# Side-chain replacements in a nanobody against a DUF167 protein

A site that mixes charged groups with exposed hydrocarbon poses a chemical problem: a binder must cover the nonpolar surface without stranding the charges away from water or a partner. Here that site lay on the strands and loops of a DUF167 domain-containing protein from unclassified Elusimicrobiota.

Target sequence: MPERLVRLKVHPGSSSDRLERRGPDHYEAWVRAPALQGRANEAVLRLLRRDEAFAGKRLRLIKGALSPSKIVSVL

Starting nanobody: QVQLQESGGGLVQPGGSLRLSCAASGFTSGISLMSWVRQAPGEGREWVSSITVDSGSTYYDDSVKGRFTIARDNVKNTLYLLMDSLKSDDTAVYYCTTWRFNDDEDDFEDVWGQGTQVTVSS

A model of the two together, with the target as the first chain:
């Protein structure tokens, strides 16, 4: 089962939660959660898990924990 | 730091074939995925195909699936696009592109080649 890497650009503190696909490995995410104490990171992972592209997949944040630019591993 | 150079474009008739190459040179550490993107005159850029560097998983836009094959030579750091059953709609400049995560800037770095012209006469 090959690991897939997806890059994200995350906008914390947004008015709504939404996910947009910008390419096969590139998504942009808006989350209401603030960029504090990992709250935005957890909200982003929840947002990804709801999307059909990631349904049933294991997701792990592997780069960019303190950055709006992130890499998520998808298994 | 990383440099990409495409080659192999040309003029072909409908139904013809071409093989594009993209040589990657310079500092290639950290590249995650390599892609082909095309742009016809007056149009936006259209993603064509990608391959993951580590696993070799391949991805294709529906418009080229079954006609194009992406492949990578890990030793030479060269990306290929084998194009068969070419149509006039495939006419475009084809770009090789990649991205990586720059740990120093905590951000992505996108790299593009200069492009190679593919023309399918109709």
């Amino acid at each position: 089962m090959p690991e897939r890497l997806v890059r994200l650009k995350v906008h914390p503190g947004s008015s709504s939660d939404r996910l947009e696909r910008r390419g096969p490995d590139h998504y942009e995410a808006w989350v209401r959660a603030p960029a504090l104490q990992g709250r935005a990171n957890e909200a982003v992972l929840r947002l990804l898990r709801r999307d059909e592209a990631f349904a049933g997949k294991r997701l792990r944040l592997i780069k960019g924990a303190l950055s709006p630019s992130k890499i998520v591993s998808v298994l | 730091q990383v440099q990409l150079q495409e080659s192999g474009g040309g003029l072909v008739q409908p139904g013809g074939s071409l093989r594009l190459s993209c040589a990657a040179s310079g500092f290639t550490s950290g590249i995650s995925l390599m892609s082909w993107v095309r742009q016809a005159p007056g149009e936006g850029r259209e993603w064509v195909s990608s391959i993951t560097v580590d696993s070799g998983s391949t991805y294709y836009d529906d418009s080229v699936k079954g006609r194009f094959t992406i492949a990578r030579d890990n030793v030479k750091n060269t990306l290929y696009l084998l194009m068969d059953s070419l149509k006039s709609d495939d006419t475009a400049v084809y770009y090789c592109t990649t991205w990586r995560f720059n740990d120093d800037e905590d951000d992505f770095e996108d790299v593009w080649g200069q492009g190679t012209q593919v023309t399918v006469s109709s």

All structures and binding effects, however plausible, were computed rather than measured. Each variant was compared with the template, the best design at that point. Numbering is sequential along each chain and follows no antibody scheme.

## Tyrosine 59 to threonine

With this CDR2 replacement, the binder was predicted to bind about as well as before. Tyr59 had only grazed target Arg4, and Thr59 made no lasting contact, so little seemed at stake. The starting design remained the template.

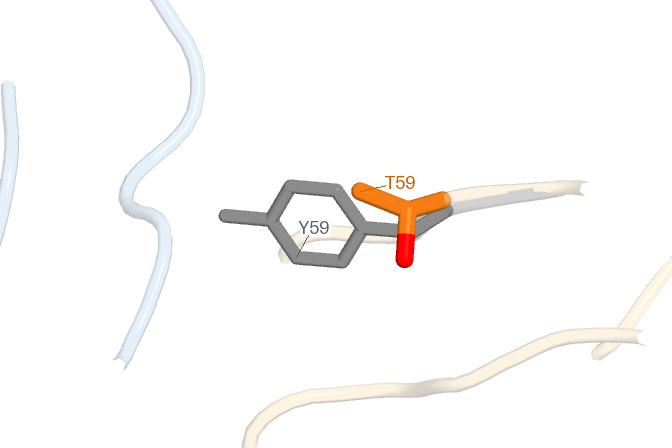
Tyrosine 59 to threonine, with the old binder overlaid on the new pose; close-ups show old side chains gray, new ones orange and target residues (none close enough here) blue. Here and below, any dashes link polar atoms that lie close in one sampled model; a bond that most other predictions lack is treated as absent in the text.

## Phenylalanine 101 to tryptophan

This variant gained predicted affinity and became the template. In CDR3, Phe101 had rested against target Lys63, Ser69 and Ile71. Trp101 kept these contacts and added target Gly64 and Lys70, suggesting that the broader indole ring covered this surface more fully.

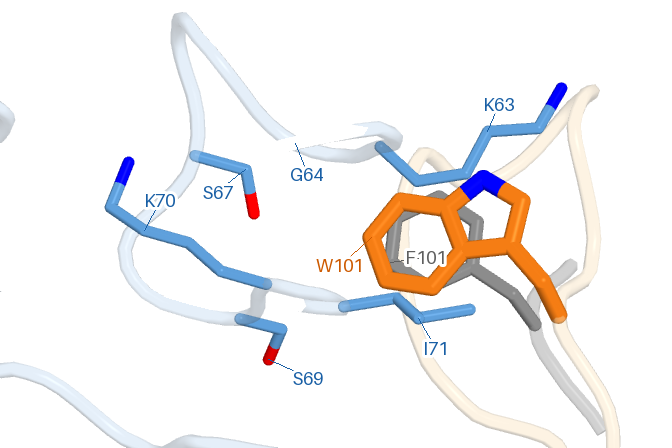
Phenylalanine 101 to tryptophan, beside target Lys63, Gly64, Ser69, Lys70 and Ile71.

## Tryptophan 99 to glycine

The modelled complex was looser than the template's. Trp99, in CDR3, had lain against target Arg7, Asp25 and Ile71 and hydrogen-bonded to Asp25. Glycine, lacking a side chain, retained none of this, and new contacts from binder Trp47 and Ser50 to target Gly23 and Pro24 apparently could not compensate.

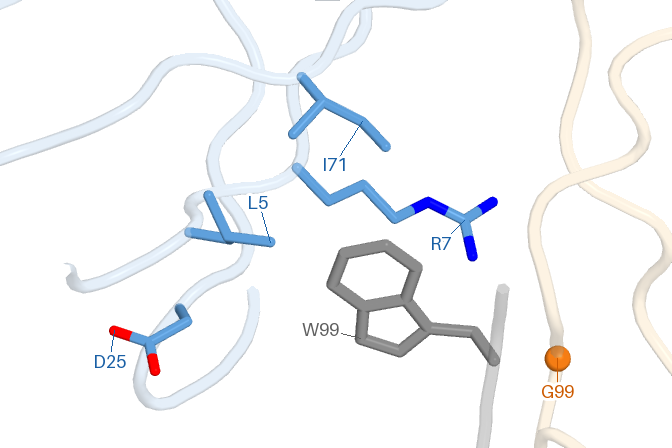
Tryptophan 99 to glycine, with target Leu5, Arg7, Asp25 and Ile71.

## Tyrosine 59 to histidine and aspartate 110 to leucine

Given both replacements, the binder was expected to bind far worse. Tyr59 had contacted target Pro24 in this template, and Asp110 in CDR3 had formed a salt bridge with target Arg7. The variant could not be placed reliably. Losing the charge pair was a plausible cause, but neither replacement was tested alone.

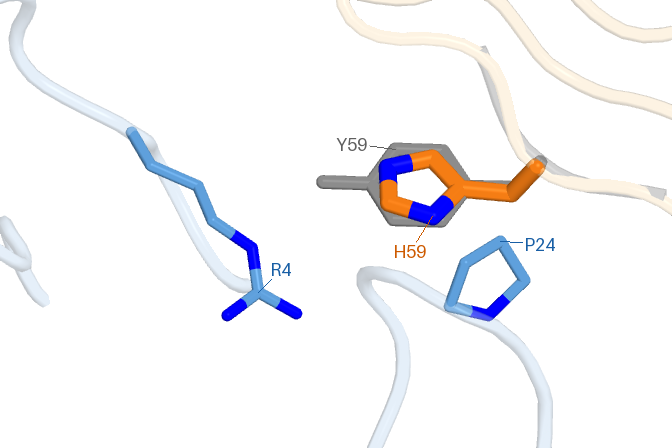
Tyrosine 59 to histidine, overlaid on the earlier pose near target Arg4 and Pro24.

## Aspartate 107 to tyrosine and phenylalanine 108 to histidine

Predicted binding worsened greatly with this CDR3 pair. Asp107 had hydrogen-bonded to target Ser69, while Phe108 had touched target Arg7, Ser69 and Ile71. No dependable pose emerged; added bulk at 107, added polarity at 108 or both may have been responsible.

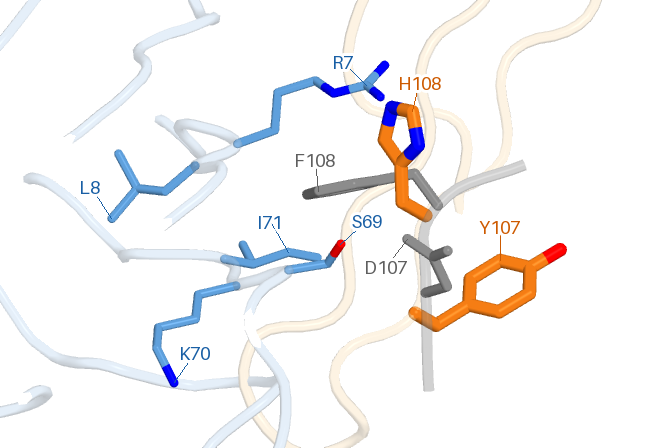
Aspartate 107 to tyrosine and phenylalanine 108 to histidine, overlaid on the earlier pose near target Arg7, Ser69 and Ile71.

## Tryptophan 99 to phenylalanine and aspartate 103 to arginine

With these replacements, the binder ended up with weaker predicted binding. Phe99 still met target Arg7 and Ile71 but lost Asp25. In CDR3, Asp103 had paired with target Lys63, whereas Arg103, positive like lysine, found no stable partner. Either loss could have mattered, despite new CDR2 contacts with target Pro2 and Glu3.

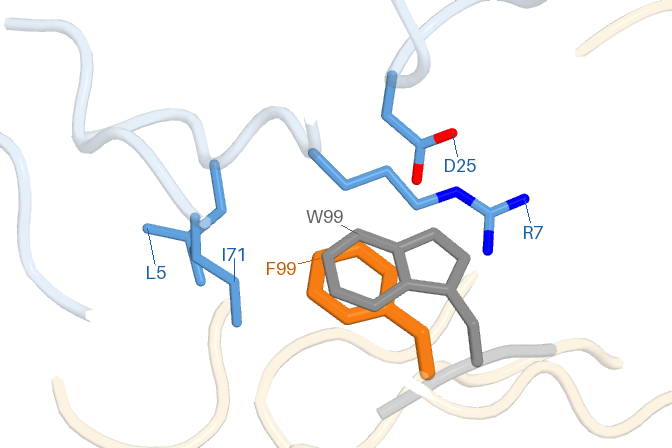
Tryptophan 99 to phenylalanine, with target Leu5, Arg7, Asp25 and Ile71.

## Aspartate 103 to tryptophan

This variant suffered a large loss of predicted affinity. A bulky, neutral ring could not reproduce the salt bridge to target Lys63, and the binder's placement became uncertain. A small, negatively charged side chain therefore seemed to suit this position.

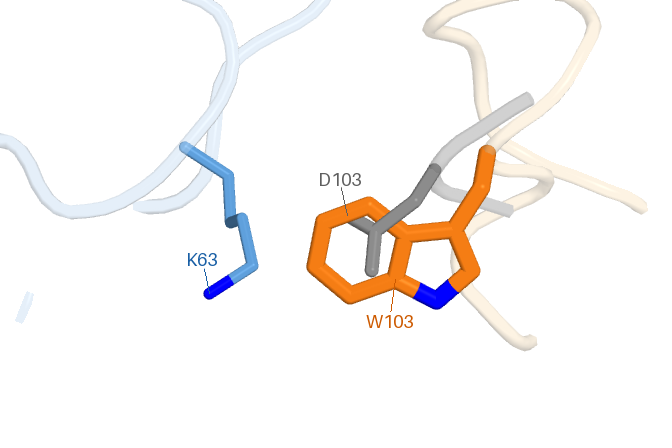
Aspartate 103 to tryptophan, beside target Lys63.

## Aspartate 106 to threonine and phenylalanine 108 to asparagine

The complex bearing this pair was computed to be far looser. Asp106, in CDR3, had touched target Ser67 and shared a backbone hydrogen bond with it. Branched threonine may have strained the loop, or polar asparagine may have poorly replaced the ring beside target Arg7 and Ile71. Without a trustworthy pose or single replacements, the cause stayed unresolved.

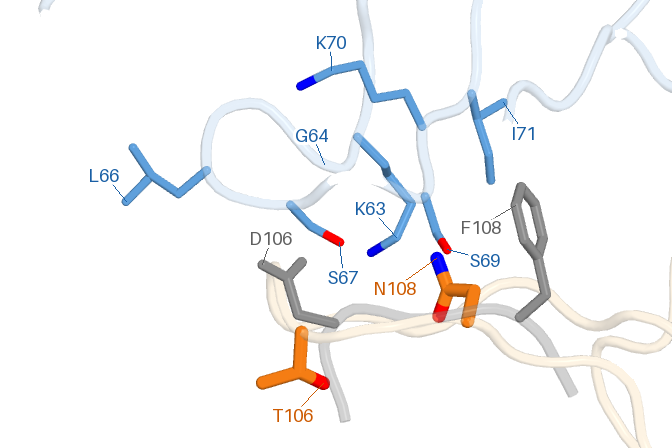
Aspartate 106 to threonine and phenylalanine 108 to asparagine, near target Ser67, Ser69 and Ile71.

## Tryptophan 99 to phenylalanine

Given this replacement alone, the binder was predicted to bind worse. Phe99 kept target Arg7 but lost Ile71 and Asp25, including the hydrogen bond, which a phenyl ring cannot donate. Aromatic character alone apparently did not substitute for the reach of the indole.

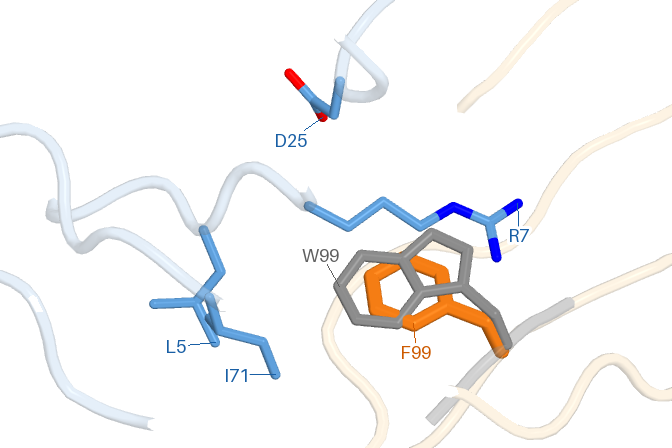
Tryptophan 99 to phenylalanine, among target Leu5, Arg7, Asp25 and Ile71.

## Phenylalanine 108 to valine

Predicted binding improved, and Val108 joined Trp101 in the template. Valine kept target Arg7 but relinquished Ser69 and Ile71. Elsewhere, binder Leu33 moved from target Asp25 to Leu5, binder Thr52 also met Leu5, and binder Ser55 hydrogen-bonded to target Glu3.

Binder Tyr59 left target Pro24, and binder Trp99 lost its hydrogen bond to target Asp25, which thus appeared dispensable. A smaller, still nonpolar side chain may have let the binder settle toward the target's N-terminal strand.

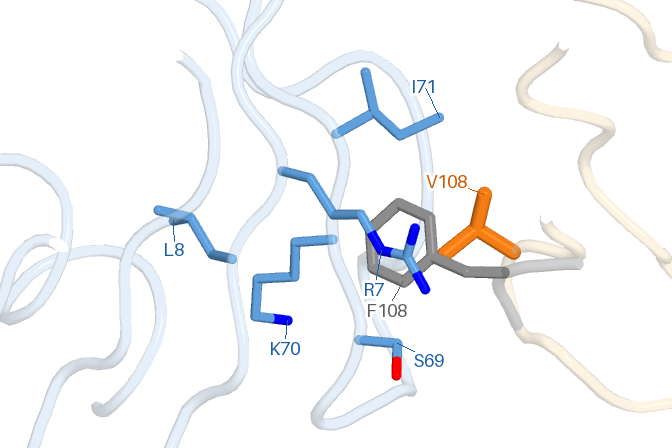
Phenylalanine 108 to valine, near target Arg7, Ser69 and Ile71.

## Serine 57 to arginine

With this CDR2 replacement, the binder ended up binding worse in the prediction. Ser57 had nestled against target Pro2 and Glu3 and hydrogen-bonded to the Glu3 backbone. Arg57 held no steady contact, and the recently gained contacts with target Leu5 and Glu3 disappeared. Arginine was probably too long, despite the nearby acidic residue.

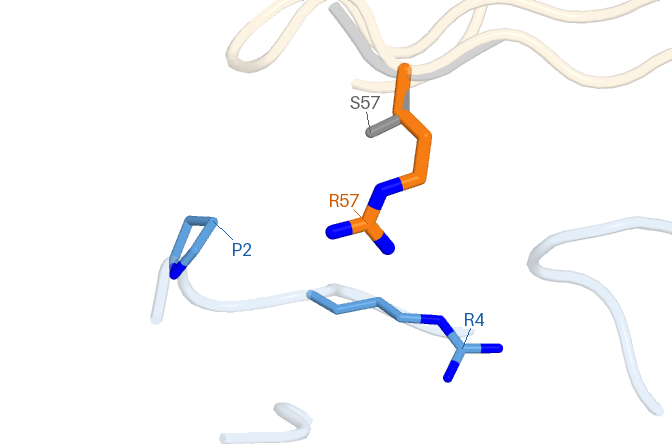
Serine 57 to arginine, with the old binder overlaid on the new pose near target Pro2 and Arg4.

## Serine 57 to isoleucine

This variant lost predicted affinity. Ile57 found no lasting partner, and the pose shifted: binder Leu33, Thr52 and Ser55 gave up target Leu5 and Glu3, while interactions with target Asp25 returned. Together with arginine, this suggested that position 57 favored a small polar residue.

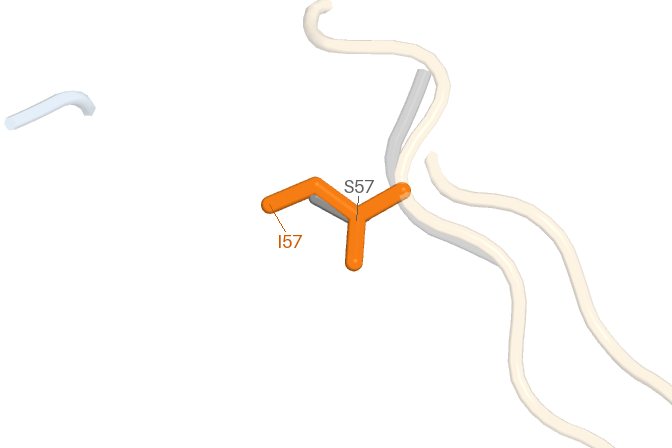
Serine 57 to isoleucine, with the old binder overlaid on the new pose and no target residue close enough to draw.

## Serine 32 to isoleucine and aspartate 106 to glutamine

The modelled complex was tighter, and both replacements entered the template. In CDR1, Ser32 had only brushed target Leu5 and Ile71, whereas Ile32 packed against both. Gln106 kept the backbone hydrogen bond to target Ser67 but no longer packed there. Binder Tyr59 gained a hydrogen bond to the target's Leu5 backbone, and binder Trp99 regained target Ile71. Better hydrophobic burial was a plausible explanation, although neither replacement could be credited separately.

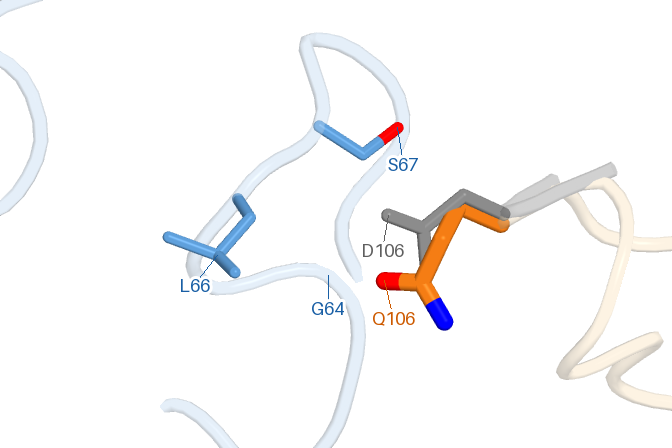
Aspartate 106 to glutamine, near target Gly64, Leu66 and Ser67.

## Threonine 52 to leucine

Given this CDR2 replacement, the binder was expected to bind far worse. Thr52 had contacted target Leu5; Leu52 also reached target Glu3 and Arg4, while binder Ser57 lost target Pro2. Crowding was possible, but the contacts did not explain so large a decline.

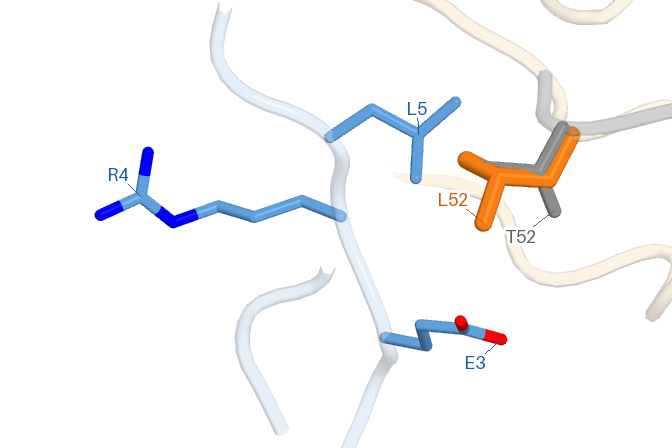
Threonine 52 to leucine, beside target Glu3, Arg4 and Leu5.

## Isoleucine 32 to tyrosine and tryptophan 99 to phenylalanine

Predicted binding worsened with this pair. Tyr32 retained target Leu5 and Ile71 and added Ile62 and Lys63, but Phe99 lacked tryptophan's contact with target Val6. Binder Leu33 and Tyr59 also lost their interactions with target Leu5. Because Phe99 had been unfavorable alone, the effect of Tyr32 remained uncertain.

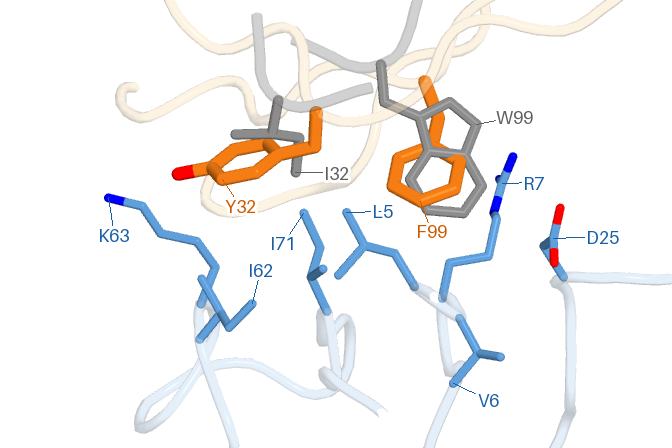
Isoleucine 32 to tyrosine and tryptophan 99 to phenylalanine, near target Leu5, Val6, Ile62, Lys63 and Ile71.

## Tryptophan 99 to aspartate

With this replacement, the binder ended up with far weaker predicted binding. Trp99 had spanned target Leu5, Val6, Arg7, Asp25 and Ile71, and the variant yielded no reliable pose. Although aspartate might have paired with Arg7, it probably left nonpolar surface uncovered and brought like charge near Asp25.

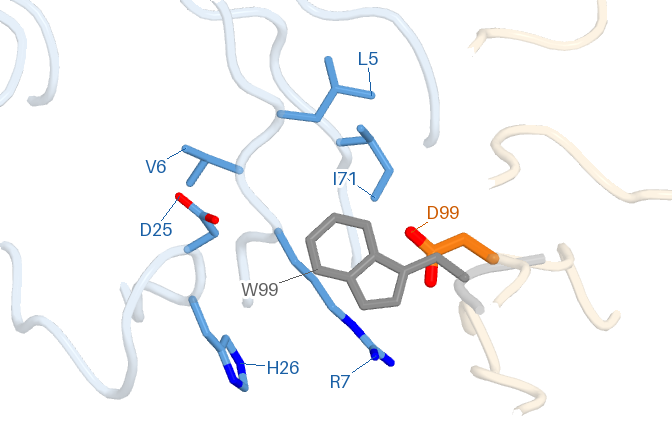
Tryptophan 99 to aspartate, among target Leu5, Val6, Arg7, Asp25 and Ile71.

## The resulting design and the target's preferences

The best design combined serine 32 to isoleucine, phenylalanine 101 to tryptophan, aspartate 106 to glutamine and phenylalanine 108 to valine. It was predicted to bind far better than the start, with a confidently modelled interface.

Final sequence: QVQLQESGGGLVQPGGSLRLSCAASGFTSGIILMSWVRQAPGEGREWVSSITVDSGSTYYDDSVKGRFTIARDNVKNTLYLLMDSLKSDDTAVYYCTTWRWNDDEQDVEDVWGQGTQVTVSS

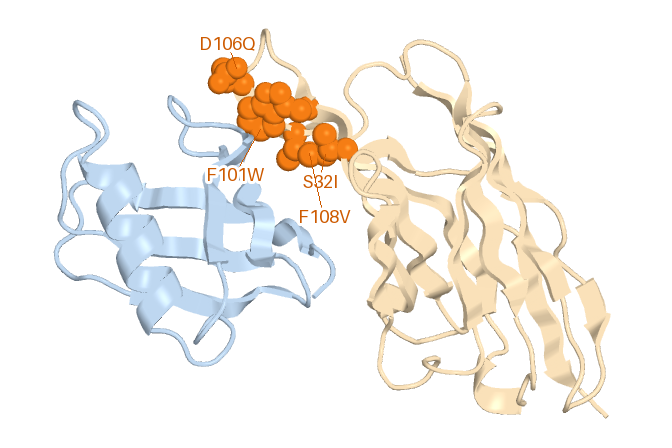
The final complex, with the target pale blue, the binder pale orange and side chains differing from the start as orange spheres.

The predictions favored tryptophans at binder positions 99 and 101, covering the target's strands around Arg7, Lys63 and Ile71, with compact, nonpolar valine at 108. Binder Ile32, Leu33 and Thr52 gathered on target Leu5, while small polar Ser55 and Ser57 engaged target Glu3. Keeping aspartate at 103 was favored, as were, on evidence from paired replacements only, binder Asp107 facing target Ser69 and binder Asp110 facing target Arg7.

The predictions disfavored shrinking residue 99, enlarging residues 52 or 57 and, less certainly, placing a polar residue at 108. Additional contacts from one side chain did not guarantee better predicted binding; the fit of the whole interface appeared to matter more.